# Side-chain swaps in a minibinder against YofA

How does a small helical protein cover a strip of hydrocarbon while accommodating the charges along its edges? That is the problem at this site on YofA, an HTH-type transcriptional regulator from Bacillus velezensis, where helices bearing leucine, isoleucine and alanine are bordered by charged side chains and loops.

Target sequence: MESGDLKIFQAVARKGSISKAAESLHYVQSNVTNRIQQLERQLQTQLFYRTNRGMTLTPAGENLLKDADRILQLLHEAQKTAQEAGDPNGPLRIGSLETAAAVHLPQFFTEYCSRYPKVQLSLSTGDTHTLVQHILHYELDGAFVYGPVEYEDLEQVAVFQEELVLASNKREGSLQDLLREPILYFAAGCSHRRKIKNILKEEAVPAHKIIEFGTLEAIIGAVQAGMGVSFLPASAVRYFQNRKNLFLHELPEQFRDMNISFIYQSDLFLTSAFEELLNGLKALPNGR

Starting binder, 63 residues in three helices: HSFIPAYYGSGVWRRVVRLVQLLRRYIAELEKRGDAQARALIRRRRERIGRLERLLAEMAAGQ

Predicted starting complex, target first:
């Protein structure tokens, strides 16, 4: 039994389809089918229920997936470490909140990629929950999120300090009056939501309407249209201020500070590409 | 039930053994330094070896 059998099994389990797994692995479908059947014979058990709509795991398949995830990740991590003999190279899979990706990351990664041209950078955006799940499942090497994140298995490095502001379509207004409008909100991490709750409590604002949005651009457009107000980093608001009807309002001093942190698994590989990323992040001025 | 013992003596087993040996050589080179960066790298590599050695022990548990 080889690690290649586990890779095929893992891909079929994750994609729910032999054809999608074969496509992702650049294998012929018949080879994928044969390798799964051989693995089932070797383990003397069924790993999948085969339906008209695809492949679903048996209880034995669920157990093997836990083992395969562990084995394949340990092998992958150890092999990346063993390949450190030269310049930084290979894939570097990074996630981010949209605000960090729009404002902070372009300059940082332009410099990084200029210095390490053999690194294959992938940058994707998502909400904090999705980014954390991708890190825990080894689908990302790390991500930029609002900190702190409440997970024992994650390392956190504070990398950018931001000022939290209230974005409105009104140039003037008291904070209390503005906060009576609907709150336009990202599905964000617990620390961000908790901070908003504390601000509303401190300002003695009664029950209010919260409307959730999936993208920064949609929130900005909704603020500009007068749908409500939003708590955003000042840098994100300023990035869009060339558009009409977008103004920032300062918050009380105790609520202004927020950190963007880089998070990764505490037992992640120390590839030279990732190590140089971390060194670059730790060399940034903390804050500004 | 875990399928980890089914991999004892397999190609996976041999790859894990070789990787532990390689990581131990990296630690030996880092030990020649003495700076804080080298100590942090040694600690991370020892933690990884520990995880791989636990996997080898689990593979062997059915023998």
């Amino acid at each position: 039994m080889e690690s290649g059998d586990l890779k095929i099994f893992q891909a079929v389990a994750r994609k729910g389809s032999i054809s999608k797994a074969a496509e992702s692995l650049h294998y012929v479908q018949s080879n994928v089918t044969n390798r799964i059947q051989q693995l089932e014979r070797q383990l003397q058990t069924q790993l999948f229920y085969r339906t008209n709509r695809g492949m679903t795991l048996t209880p034995a398949g669920e157990n093997l997936l836990k083992d395969a995830d562990r084995i394949l990740q340990l092998l992958h991590e150890a092999q990346k470490t063993a390949q450190e003999a030269g310049d930084p190279n290979g894939p570097l899979r990074i996630g981010s909140l949209e605000t960090a990706a729009a404002v902070h990351l372009p300059q940082f990664f332009t410099e990084y990629c200029s210095r390490y041209p053999k690194v294959q950078l992938s940058l994707s955006t998502g909400d904090t929950h999705t980014l954390v799940q991708h890190i825990l499942h080894y689908e990302l090497d790390g991500a930029f999120v609002y900190g702190p994140v409440e997970y024992e298995d994650l390392e956190q490095v504070a990398v950018f300090q931001e000022e939290l502001v209230l974005a409105s379509n009104k140039r003037e207004g008291s904070l209390q009056d503005l906060l009576r409008e609907p709150i336009l909100y990202f599905a964000a991490g617990c620390s961000h939501r908790r901070k908003i709750k504390n601000i509303l409590k401190e300002e003695a604002v009664p029950a209010h309407k919260i409307i959730e949005f999936g993208t920064l651009e949609a929130i900005i457009g909704a603020v500009q249209a007068g749908m409500g107000v939003s708590f955003l980093p000042a840098s994100a608001v300023r990035y869009f201020q060339n558009r009409k009807n977008l103004f920032l309002h300062e918050l009380p001093e105790q609520f202004r500070d927020m950190n963007i942190s880089f998070i990764y698994q505490s037992d992640l590989f120390l590839t030279s590409a990732f190590e140089e990323l971390l060194n670059g992040l730790k060399a940034l001025p903390n804050g500004r | 039930h875990s399928f980890i013992p089914a991999y004892y003596g397999s190609g996976v087993w041999r790859r894990v053994v070789r990787l532990v040996q390689l990581l131990r050589r990296y630690i030996a080179e880092l030990e020649k330094r003495g700076d804080a960066q080298a100590r942090a790298l040694i600690r991370r590599r020892r933690e990884r070896i520990g995880r791989l050695e636990r996997l080898l022990a689990e593979m062997a548990a059915g023998q």

All structures and binding outcomes here are computed predictions, and none comes from an experiment. Each design is made from the best so far, the baseline, and compared with it.

## Glu58 to Arg

Swapping binder Glu58 to Arg makes binding less likely, by the model. Glu58, on helix 3, forms a salt bridge with target Arg70, whereas the variant cannot be placed with confidence. Turning an attractive pair into two positive charges is the probable cause, and Glu58 stays.

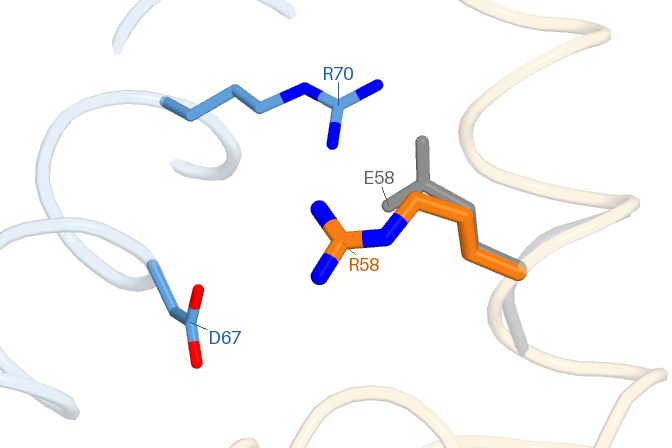
Glu58 to Arg, overlaid on the baseline pose near target Asp67 and Arg70, with the old side chain gray, the new one orange and target residues blue. Dashes in these pictures mark polar contacts in a single prediction; the text follows the consensus of the predictions, so the two can differ.

## Arg15 to Glu

With Arg15 to Glu, on helix 2, the binder is predicted to be more likely to bind. The arginine hydrogen-bonds to target Ser3 and Gln79 and rests against Leu75. Glutamate keeps only the Ser3 bond and sits near the like charge of target Glu2, so the local contacts do not explain the gain.

Changes elsewhere may contribute: binder Val12 gains a backbone hydrogen bond with target Met1, while binder Tyr7 and Arg44 reach target Ile71 and Ser272, respectively. This design becomes the baseline.

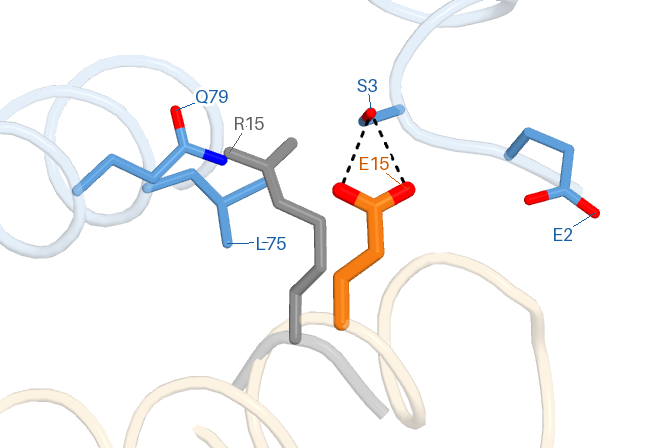
Arg15 to Glu, with target Glu2, Ser3, Leu75 and Gln79.

## Leu19 to Gly

Leu19 to Gly lowers the modelled likelihood of binding. From helix 2, the leucine lies against target Leu75; glycine makes no lasting contact, although binder Val12 picks up target Ile71. Removing the side chain presumably uncovers nonpolar surface, and glycine may also loosen the helix. The swap is dropped.

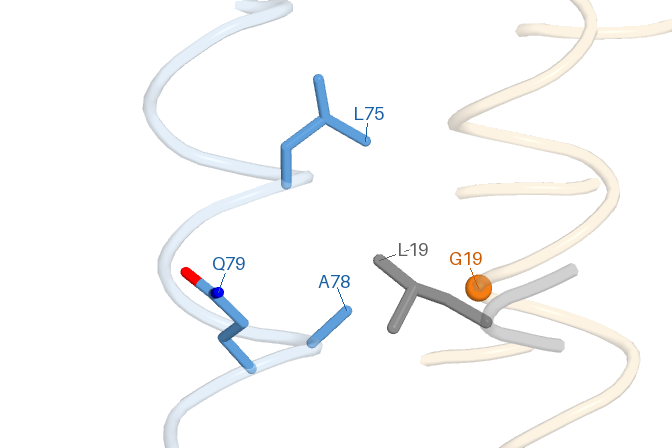
Leu19 to Gly, facing target Leu75, Ala78 and Gln79.

## Leu19 to Gln and Leu23 to Tyr

Combining Leu19 to Gln with Leu23 to Tyr gives a design the model finds less likely to bind. Position 19 shifts from target Leu75 to Ala78. One turn along, position 23 trades target Ala82 for Ala78 and Thr81, with a hydrogen bond to the threonine.

Meanwhile, binder Arg44 loses target Ser272 and its salt bridge to Glu84, and binder Arg48 comes off target Glu77. These losses may outweigh the new bond, but neither swap can be blamed alone. Both leucines stay.

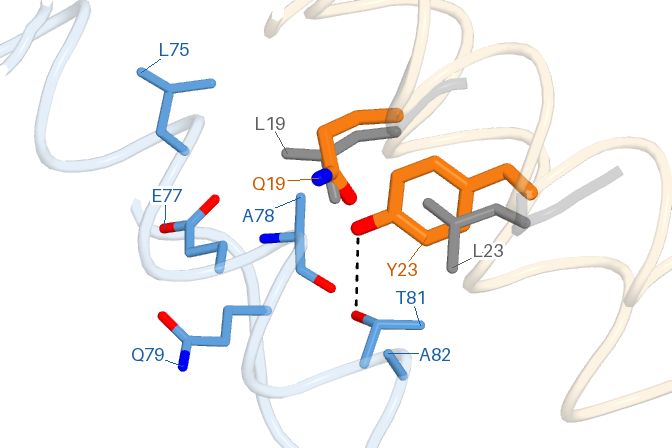
Leu19 to Gln and Leu23 to Tyr, along target Leu75, Ala78, Thr81 and Ala82.

## Leu19 to Phe

After Leu19 to Phe, predicted binding is about as likely as before. The ring keeps the leucine's contact with target Leu75 and adds Ala78 and Gln79. There seems to be room for a larger hydrophobic group but little reward for it, so the baseline stands.

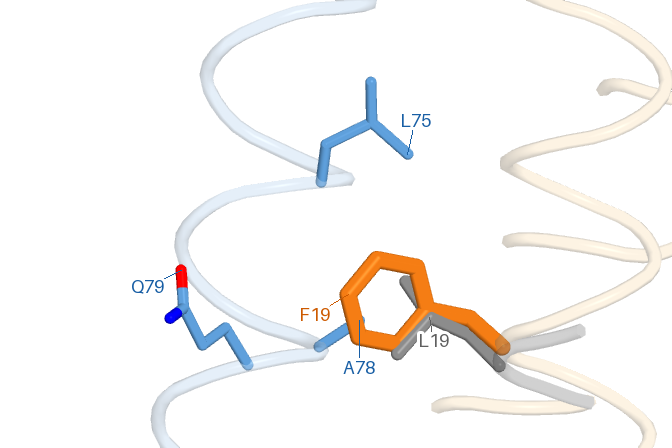
Leu19 to Phe, beside target Leu75, Ala78 and Gln79.

## Tyr7 to Glu

Tyr7 to Glu, on helix 1, leaves the design far less likely to bind, by the model. Tyrosine nestles against target Met1, Leu6 and Ile71, while glutamate finds no stable partner. Binder Ser2 also loses its hydrogen bond to target Asp67, and binder Phe3 loses target Leu43 and Thr45, though binder Tyr8 now reaches Leu43. A carboxylate in these nonpolar surroundings plausibly unsettles the whole helix. Tyr7 is retained.

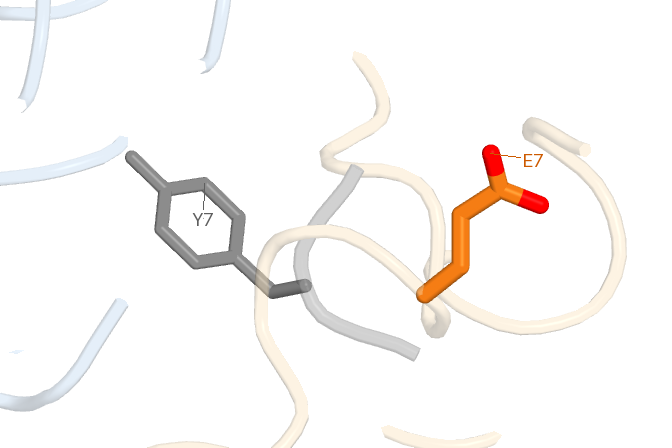
Tyr7 to Glu, with the old binder overlaid on the new pose and no target residue near enough to draw.

## Arg45 to Trp and Leu55 to Tyr

The computed chance of binding falls sharply with Arg45 to Trp and Leu55 to Tyr, both on helix 3. In the baseline, Arg45 lies against target Thr81 and hydrogen-bonds to its backbone, while Leu55 covers target Ile71 and Leu74. The variant has no reliable pose to inspect. A lost hydrogen bond or crowding by either ring could be responsible, and neither swap is kept.

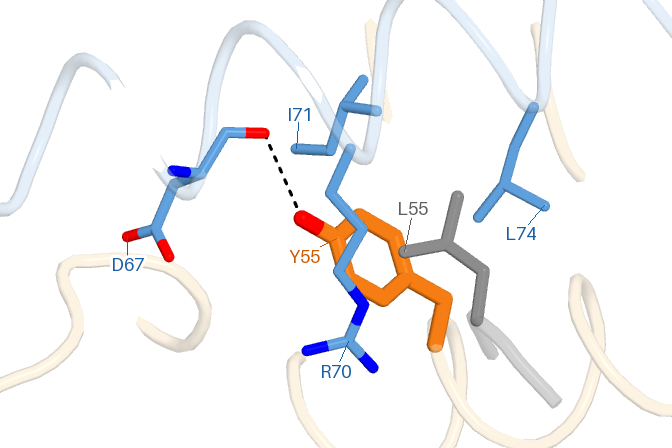
Leu55 to Tyr, with target Asp67, Arg70, Ile71 and Leu74.

## Arg51 to Met and Leu52 to Phe

The model rates Arg51 to Met with Leu52 to Phe as much less likely to bind. Arg51 stretches from helix 3 across target Leu74 to Asp267, Leu268 and Phe269, hydrogen-bonding to the backbone of Ser266, Asp267 and Leu268. Methionine retains only Leu74.

Phe52 adds target Ala78 to the leucine's contact with Leu74, while binder Leu55 loses Leu74. Releasing the target loop is a plausible cost, since methionine cannot donate those bonds, but the two swaps are not separated. Both are discarded.

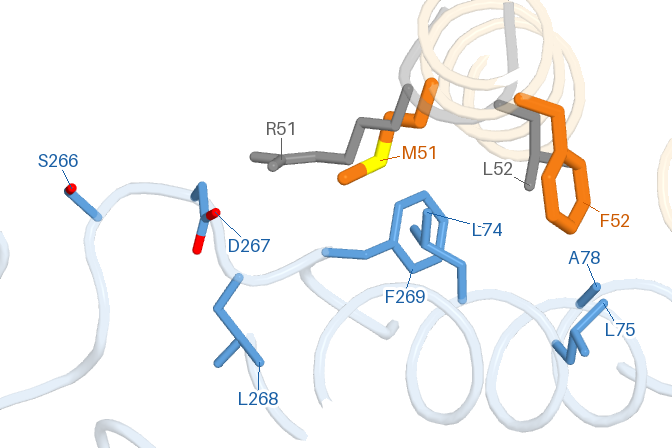
Arg51 to Met and Leu52 to Phe, near target Leu74, Ala78 and Ser266 through Phe269.

## Arg48 to Met

Arg48 to Met raises the predicted likelihood of binding. On helix 3, the arginine touches target Glu77, Ala78 and Phe269 but makes no salt bridge in this baseline. Methionine keeps these neighbours and adds Leu74, suggesting that a flexible, uncharged chain better suits this largely nonpolar patch.

Binder Arg45 also gains hydrogen bonds to the backbone of target Ala82 and Glu84, while binder Leu19 and Arg51 lose their packing against target Leu75 and Asp267, respectively. Met48 joins Glu15 in the baseline.

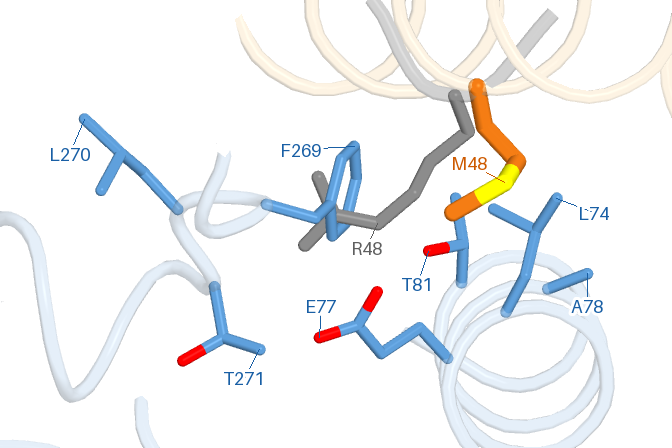
Arg48 to Met, among target Leu74, Glu77, Ala78, Thr81 and Phe269.

## Ala6 to Leu and Gly11 to Lys

Together, Ala6 to Leu and Gly11 to Lys leave the modelled chance of binding essentially unchanged. On helix 1, alanine grazes target Met1 and Leu43, and leucine only brushes Leu43. On helix 2, lysine preserves glycine's backbone hydrogen bond with target Met1 and adds contact with Glu2. Binder Ile4 and Ser10 lose target Ile71 and Met1, respectively, perhaps offsetting that gain. Neither swap is carried forward.

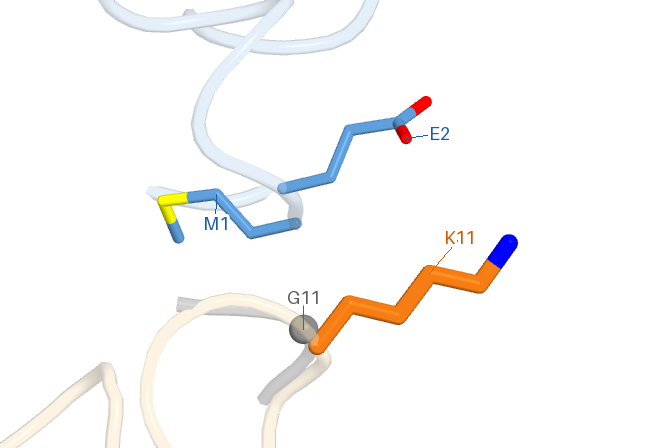
Gly11 to Lys, next to target Met1 and Glu2.

## Leu19 to Ile

By the model, Leu19 to Ile makes binding neither noticeably more nor less likely. Leucine now only skims target Leu75, Ala78 and Gln79. Isoleucine settles against Ala78, while binder His1 loses a backbone hydrogen bond to target Asn63. The two hydrophobic isomers appear interchangeable here, and leucine stays.

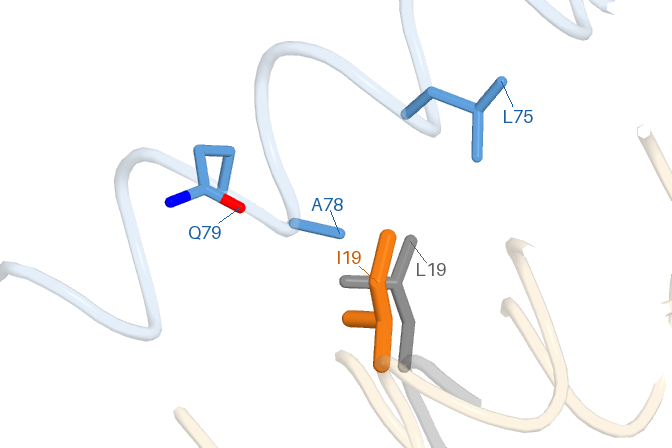
Leu19 to Ile, with target Leu75, Ala78 and Gln79.

## Tyr7 to His

Tyr7 to His comes out roughly level with the baseline in predicted likelihood of binding. Histidine holds none of tyrosine's contacts with target Met1, Leu6 and Ile71, and binder His1, Phe3 and Ser10 lose contacts too. In possible compensation, binder Ile4 reaches target Leu6, and binder Glu15 bonds to the backbone of target Ser3, albeit near the negative Glu2.

Histidine and glutamate both forfeit the tyrosine's packing, so glutamate's penalty probably owes more to its charge. The baseline is unchanged.

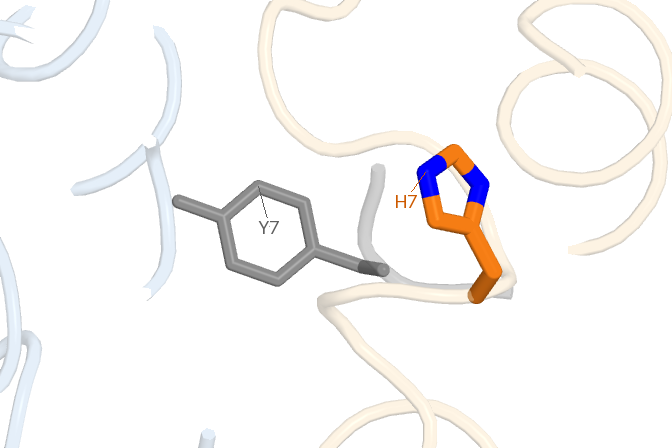
Tyr7 to His, with the old binder superimposed on the new pose and no target residue within drawing range.

## Tyr7 to Leu and Ala40 to Tyr

A design carrying Tyr7 to Leu and Ala40 to Tyr is more likely to bind, according to the model. Leu7 keeps target Met1 but gives up Leu6 and Ile71. On helix 3, where alanine has no persistent contact, Tyr40 lightly brushes target Glu84, Gly86, Ser272 and Glu275.

Nearby, binder Gln37 and Arg44 gain hydrogen bonds to the backbone of target Ala85 and Leu270, respectively, and Arg44 meets target Thr271. Binder His1 and Ser10 lose their holds on target Asn63 and Met1. Helix 3 may sit better against the loops, though neither swap can take the credit alone. Both enter the baseline.

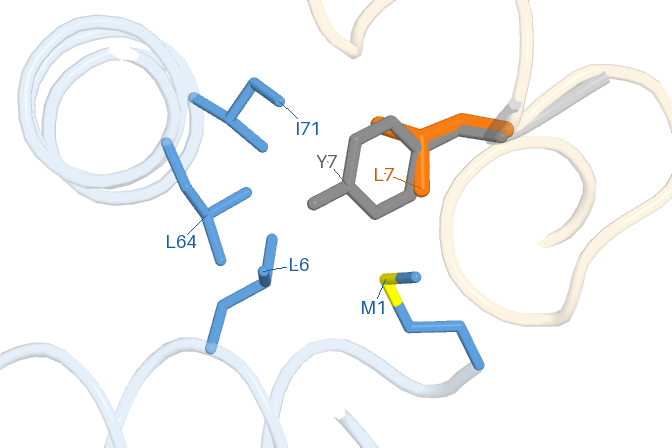
Tyr7 to Leu, with target Met1, Leu6, Leu64 and Ile71.

## Leu19 to Ile alongside Leu7 and Tyr40

On this baseline, Leu19 to Ile makes no appreciable difference to how likely the model finds binding. Leucine grazes target Leu75, Ala78 and Gln79, and isoleucine just the first two. Binder Tyr40 gains a hydrogen bond to target Glu84 and contact with Gly86, and binder Arg51 forms a salt bridge with target Glu77, but binder Leu23 loses target Thr81. These shifts apparently balance, and the swap is left out.

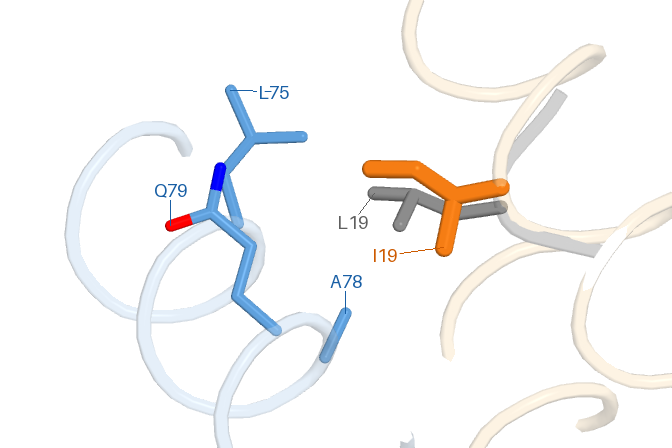
Leu19 to Ile, opposite target Leu75, Ala78 and Gln79.

## The resulting binder and what YofA wants

The best design carries Tyr7 to Leu, Arg15 to Glu, Ala40 to Tyr and Arg48 to Met. By the model, it is far more likely to bind than the start, and its interface is predicted with confidence.

Final sequence: HSFIPALYGSGVWREVVRLVQLLRRYIAELEKRGDAQARYLIRRRREMIGRLERLLAEMAAGQ

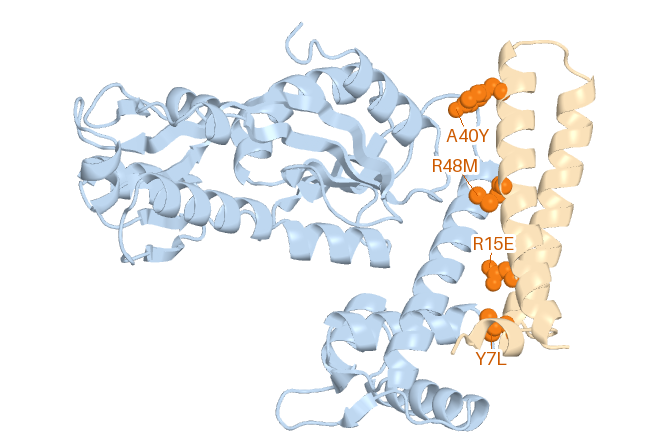
The whole final complex, with the target pale blue, the binder pale orange and side chains that differ from the start as orange spheres.

The predictions favor a hydrophobic centre. Binder Phe3 lies against target Leu43, Ala60 and Leu64, while binder Ile4, Leu23, Met48, Leu52 and Leu55 cover the target helix from Ile71 to Ala82. Of these, only Met48 is supported by a single swap. Binder position 19 accepts leucine, isoleucine or phenylalanine, and position 7 accommodates tyrosine, histidine or, alongside Tyr40, leucine.

Around that centre, they favor polar side chains with specific partners: Glu58 for target Arg70, Glu15 for target Ser3, and arginines at 44, 45 and 51 for the target's backbone. They argue against a negative charge at 7, glycine at 19 and a positive charge at 58. Also best avoided, though tried only as pairs, are Gln19 with Tyr23, Trp45 with Tyr55, and Met51 with Phe52.